Shaping a nanobody against a TRAM domain-containing protein

The starting design is a nanobody that rests all three CDR loops on the strands and loops of a TRAM domain-containing protein. None of these binders has been made or tested, so structures and outcomes alike are computed.

Target: MSDPIEESIALTLTESVGEEITVVAMKSRKQSSLPYSRLPSGKIVLFEERDPFSYRIKPGDVVDCVIKIVKPSYIIVKPIRIRRR

Starting nanobody: QVQLQESGGGLVQPGGSLRLSCAASGDVDSILRMGWYRQSPGKQRELVATIYVDGSTDHVYSVKGRFTISRENAKNAWYLQMNSLKPEDTGVYYCHALDIFREESWGQGTQVTVSS

Computed backbone of the complex, before any changes:
Amino acid sequence: MSDPIEESIALTLTESVGEEITVVAMKSRKQSSLPYSRLPSGKIVLFEERDPFSYRIKPGDVVDCVIKIVKPSYIIVKPIRIRRR
Amino acid sequence: QVQLQESGGGLVQPGGSLRLSCAASGDVDSILRMGWYRQSPGKQRELVATIYVDGSTDHVYSVKGRFTISRENAKNAWYLQMNSLKPEDTGVYYCHALDIFREESWGQGTQVTVSS
């Protein structure tokens, strides 16, 4: 039981541009890279690189986001609020 | 992995124009952003322009207003429109991609020569 089983509690069920979702930031494989996250579908969540607010996110943070781009393999989100670390 | 192939380089007079193309194949759905770099003789490779997946772009100061990066999603292709070319724009131009795993891919390069 190492993986979260139920992400519907923490996230919306929609993957539509403009929708708000909540994600938990995860440590990137590359040490100096921005954190990322995952949807329950396994799809990768990336925070906007050009948004200065993205650089305030640390692994473990709970982040409220707006979906900006939806692709088959990933989505890009704009972070709007960091709740905790 | 993503494979990149440039085309469109050549010899052009000062003040002329060229359009470089970059065709991507392989795992193209994983591409996060694309860029064009150039390398002049005896110098290090330098960034020229970047296009992000949202369509926004950045250009370095020396080419701003003269070069425009763009993309054609249906063809998995990116372009560099180069106007008002100067001799100092001479060099090898490389297409570059960064994927969502932050792995980089490079093309082989295409020569641009601006000379009378």

Numbering is sequential along each chain, and residues are the binder's unless marked as the target's. L32, I100 and F101 cover a hydrophobic patch formed by target I44, L46 and Y74. R33 pairs with target E49, while Y52, S56 and D58 gather around target R50. Each candidate is compared with the reference, the best design so far.

Does D29N + L32D + D54T + F101E strengthen binding? L32 packs against target L46, and F101 against target R29 and I44; both aspartates are peripheral.

Result: No, predicted binding weakens, and no reliable pose emerges. Placing two carboxylates against a hydrophobic patch is probably costly.

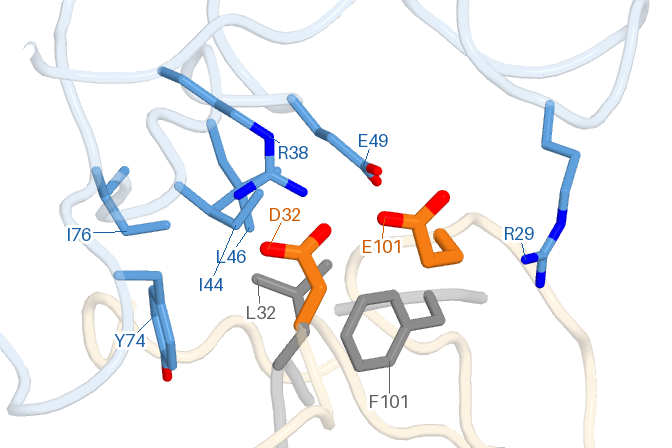
L32D and F101E near target R29, I44 and L46, with old side chains gray, new ones orange and target residues blue. Here and below, any dashes link polar atoms that lie close in one sampled model; the discussion ignores those that don't recur across predictions.

Is D29S + V53F + S56R + F101I an upgrade? V53 leans on target K71, S56 hydrogen-bonds to target R50, F101 covers target R29 and I44, and D29 is marginal.

Result: No, a predicted downgrade, with an uncertain pose. R56 may be repelled by target R50, among other possible causes.

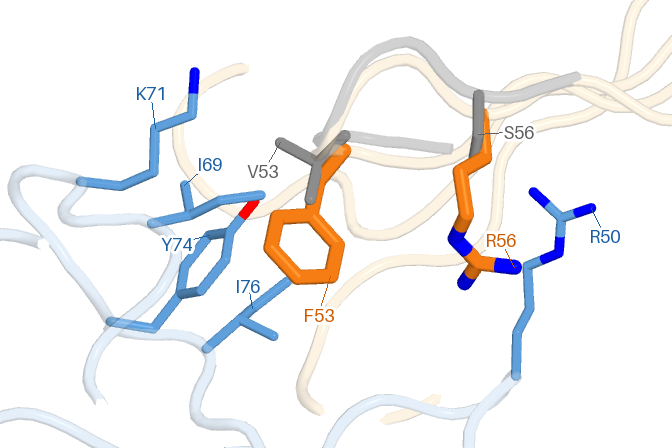
V53F and S56R, laid onto the reference pose, near target R50 and K71.

Does R33N + V53H improve complementarity? R33 forms a salt bridge with target E49, and V53 touches target K71.

Result: No, modelled binding worsens and placement becomes doubtful. Neutral, shorter asparagine cannot replace the ion pair, which may contribute.

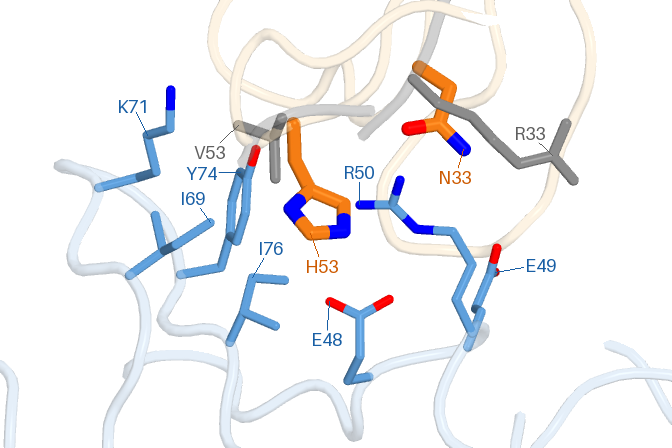
R33N and V53H near target E49 and K71.

Is the F101Y + E103D variant a worse binder? F101 lies against target R29 and I44, and E103 only grazes target K30.

Result: No, it is predicted to be better and becomes the reference. Y101 keeps target I44 and gains a backbone hydrogen bond to target R29. D103 bridges target R29 and K30, though R102 loses its backbone bond to the latter. The shorter acid seems well placed between the two positive charges.

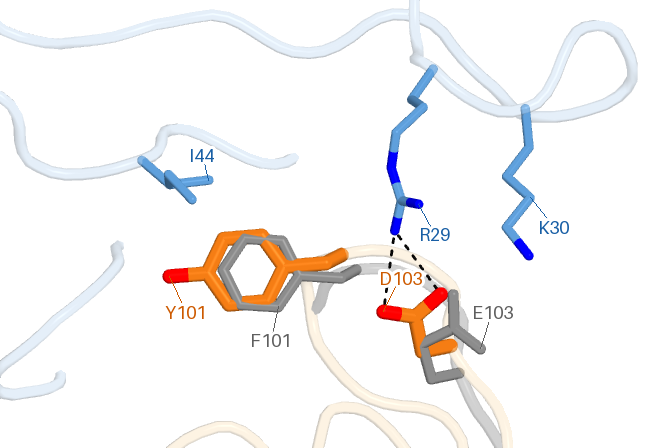
F101Y and E103D near target R29, K30 and I44.

Does Y52F + I100V + Y101F + D103E tighten binding? Y52 rests on target R50, I100 spans target I44, L46 and Y74, and Y101 and D103 hold their new contacts.

Result: No, computed binding weakens. F52 keeps its packing and L32 gains target Y74, but V100 loses target I44, F101 hardly reaches it, and E103 bridges only target R29. A looser CDR3 is the likely cost.

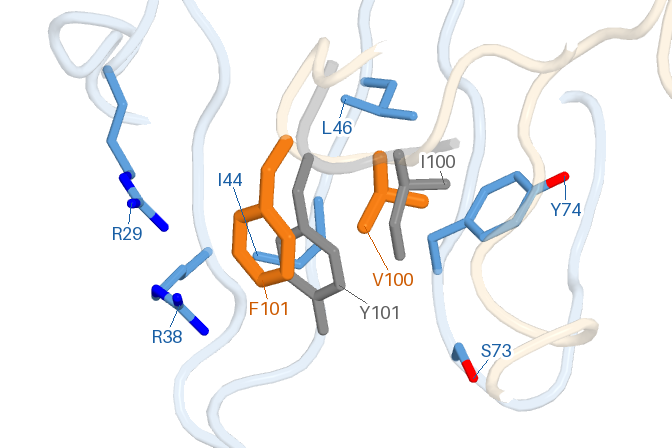
I100V and Y101F near target R29, I44, L46 and Y74.

Is L32M + Y101W a step up? L32 sits on target L46, while Y101 contacts target R29 and I44.

Result: No, a predicted step down. M32 merely brushes target L46, W101 packs but lacks the backbone bond, and R102 leaves target S33. Hydrophobicity alone apparently cannot replace fit.

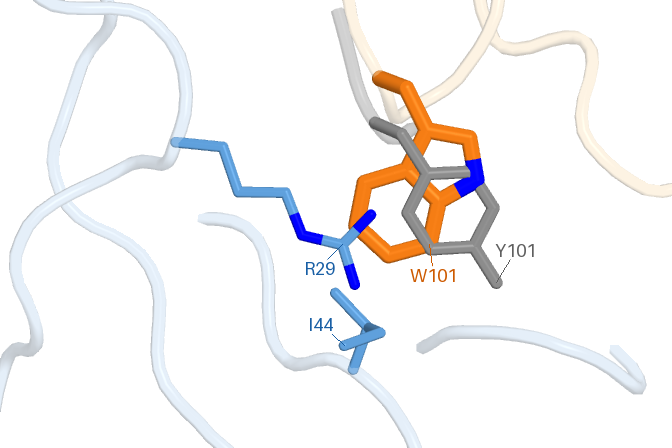
Y101W near target R29 and I44.

Does T57E + D58E improve the fit? T57 skims target R50, with which D58 forms a salt bridge.

Result: No, predicted binding is about unchanged, and the reference stays. Neither glutamate engages firmly and I100 loses target I44, but D54 now pairs with target R50, perhaps compensating.

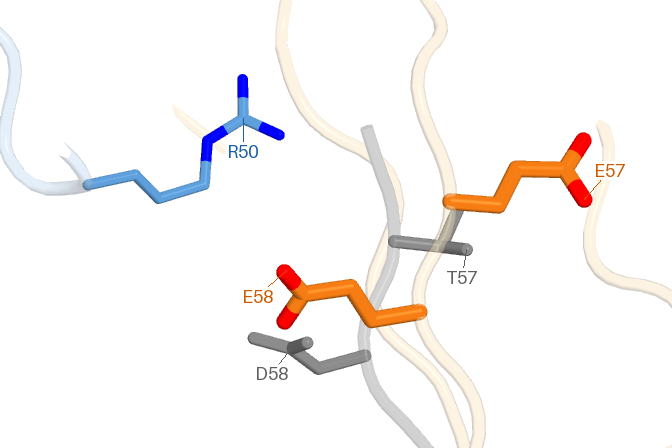
T57E and D58E near target R50.

Does the D29S + R33I + D54L + Y101F variant bind less well? R33 pairs with target E49, Y101 contacts target R29 and I44, and the aspartates barely participate.

Result: Yes, far worse in prediction, with no dependable pose. Losing R33's charge is one plausible cause.

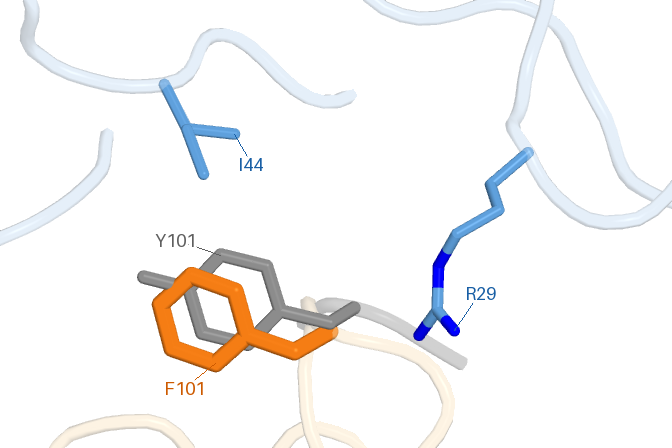
Y101F, laid onto the reference pose, near target R29 and I44.

Does L98Q + I100W bring stronger binding? L98 grazes target E49, and I100 fills the hydrophobic patch.

Result: No, binding is expected to weaken, and the pose is unresolved. Tryptophan may be too large for isoleucine's place.

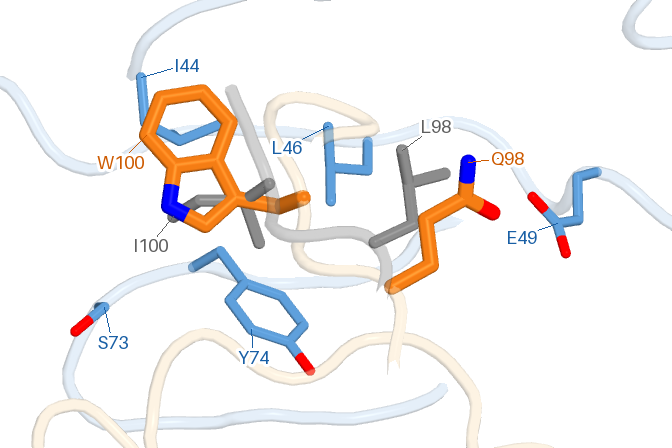
L98Q and I100W near target I44, L46, E49 and Y74.

Is D29E + I100L an upgrade? D29 just reaches target Y74, while I100 packs against target I44, L46 and Y74.

Result: No, a computed downgrade, without a trustworthy pose. Leucine has isoleucine's size but branches differently, so shape may matter, though D29E could also be responsible.

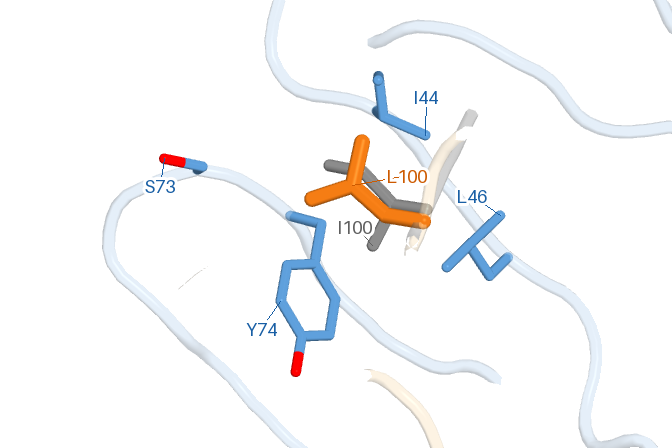
I100L near target I44, L46 and Y74.

Does Y52E + D103W improve complementarity? Y52 lies against target R50, and D103 bridges target R29 and K30.

Result: No, predicted binding worsens sharply, with no settled pose. Although glutamate could pair with arginine, removing an aromatic face and a double salt bridge probably costs more.

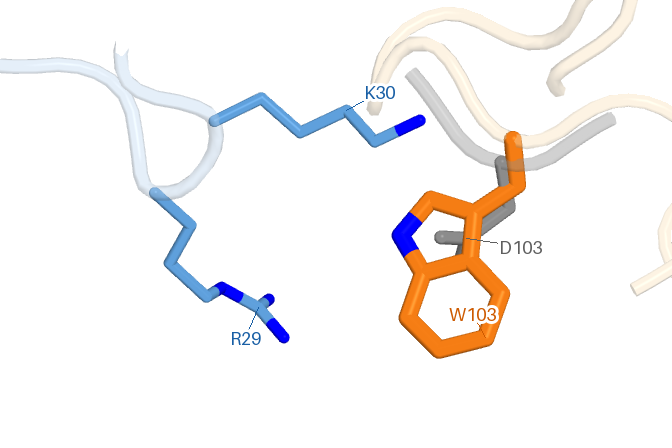
D103W near target R29 and K30.

Is the R33Y + L98V + I100L + Y101F variant worse at binding? R33 holds target E49, L98 brushes it, and I100 and Y101 cover the hydrophobic patch.

Result: Yes, it is modelled as far worse, and its placement is unclear. The charge pair and the packing may both suffer.

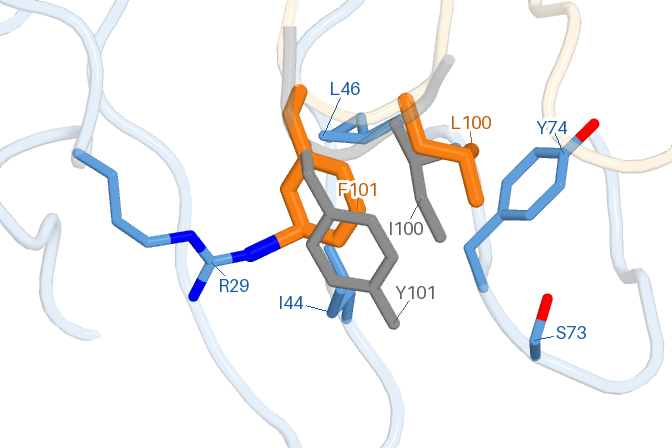
I100L and Y101F near target R29, I44, L46 and Y74.

Does I100W + Y101V strengthen binding? Both existing residues touch target I44, with I100 extending to target L46 and Y74.

Result: No, predicted binding weakens, and no convincing pose appears. Moving the bulk from position 101 to 100 probably mismatches the surface.

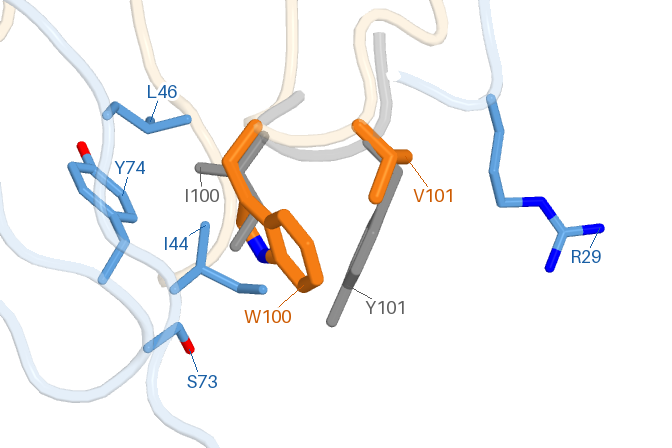
I100W and Y101V near target I44, L46 and Y74.

Is Y52G + L98K an improvement? Y52 packs against target R50, and L98 lies at the edge of target E49.

Result: No, an expected downgrade, with the pose in doubt. Glycine offers no side chain for packing, and lysine's charge apparently does not make up for it.

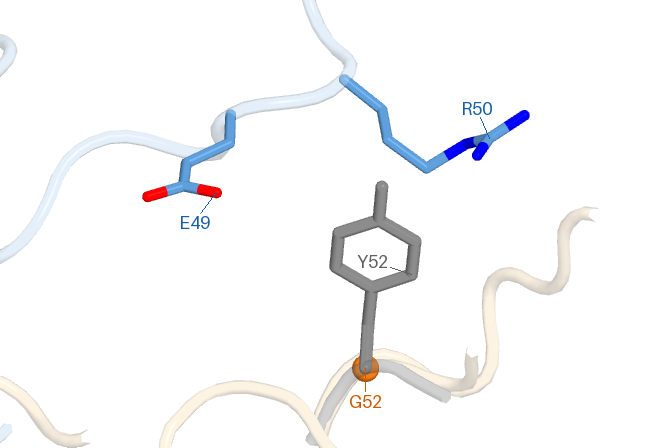
Y52G near target E49 and R50.

Does S30L + M34V + S56A + R102W improve the fit? S30 and M34 make no lasting contact, and S56 hydrogen-bonds to target R50. R102 touches target K30 and S33 and, in this reference, pairs with target E49.

Result: Yes, predicted binding improves, and all four substitutions carry forward. W102 packs against target K30 and L34, while L30, V34 and A56 touch little or nothing. L32 gains target Y74 and Y52 gains target E49, though I100 loses target I44. The broad indole may outweigh the lost polar contacts, but its contribution is not isolated.

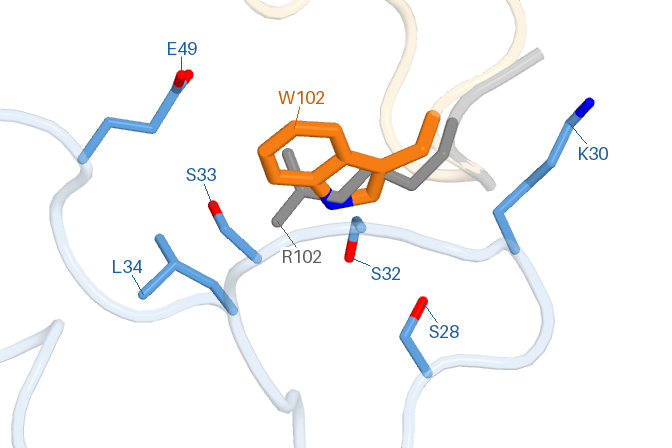
R102W near target K30, S33, L34 and E49.

Is the D29T + D54Y + I100Y + Y101A variant a poorer binder? D54 now pairs with target R50 and touches target I69, despite sitting near acidic target E48. I100 and Y101 cover the hydrophobic patch; D29 remains marginal.

Result: Yes, far poorer by prediction, with no reliable pose. Losing a salt bridge while reshaping the patch contacts is probably too disruptive.

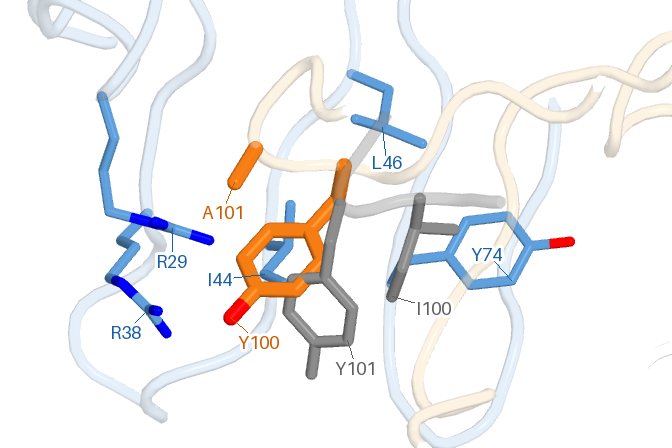
I100Y and Y101A near target I44, L46 and Y74.

Does Y52W + L98V bring stronger binding? Y52 packs against target E49 and R50, while L98 scarcely meets target E49.

Result: Yes, stronger binding is predicted, making this the reference. W52 stays against target R50 and hydrogen-bonds to target E49, which W102 now also touches. V98 has no lasting contact. An indole offers both a flat face and a hydrogen-bond donor, which likely suits this charged pair, though V98 may help indirectly.

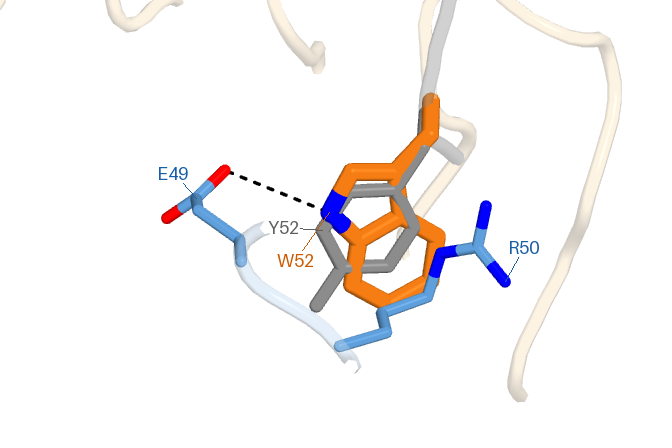
Y52W near target E49 and R50.

Is D29Y + L32W + Y101F + W102L an upgrade? D29 grazes target Y74, L32 covers target L46 and Y74, Y101 touches target I44, and W102 spans target K30, S33, L34 and E49.

Result: No, a large predicted downgrade, with no secure pose. W32 may crowd the patch while L102 covers too little.

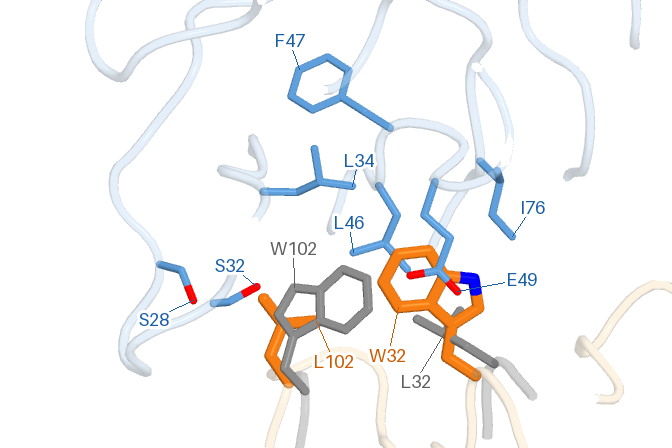
L32W and W102L near target L34, L46 and E49.

The best design is therefore the Y52W + L98V candidate, which also carries S30L + M34V + S56A + F101Y + R102W + E103D. It is predicted to bind far better than the start, with a confidently modelled interface.

Final nanobody: QVQLQESGGGLVQPGGSLRLSCAASGDVDLILRVGWYRQSPGKQRELVATIWVDGATDHVYSVKGRFTISRENAKNAWYLQMNSLKPEDTGVYYCHAVDIYWDESWGQGTQVTVSS

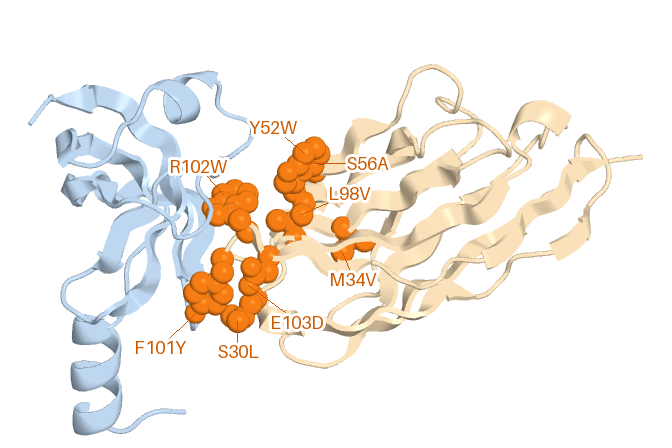
The final complex, with the target pale blue, the binder pale orange and side chains that differ from the start as orange spheres.

What does this target want? The predictions favor closely fitting hydrophobic side chains over its central patch: L32 and I100 on target L46 and Y74, and Y101 on target I44. Around that patch they favor complementary charges: R33 for target E49, D54 for target R50, and D103 for target R29 and K30. They also favor broad aromatics, with W52 against target E49 and R50 and W102 along the target loop from K30 to L34.

The predictions argue against acids on the hydrophobic patch, reshaping positions 32 and 100, removing the charges at 33 and 103, and giving up the rings at 52 and 101. Since every substitution came with others, these preferences are inferences from combinations.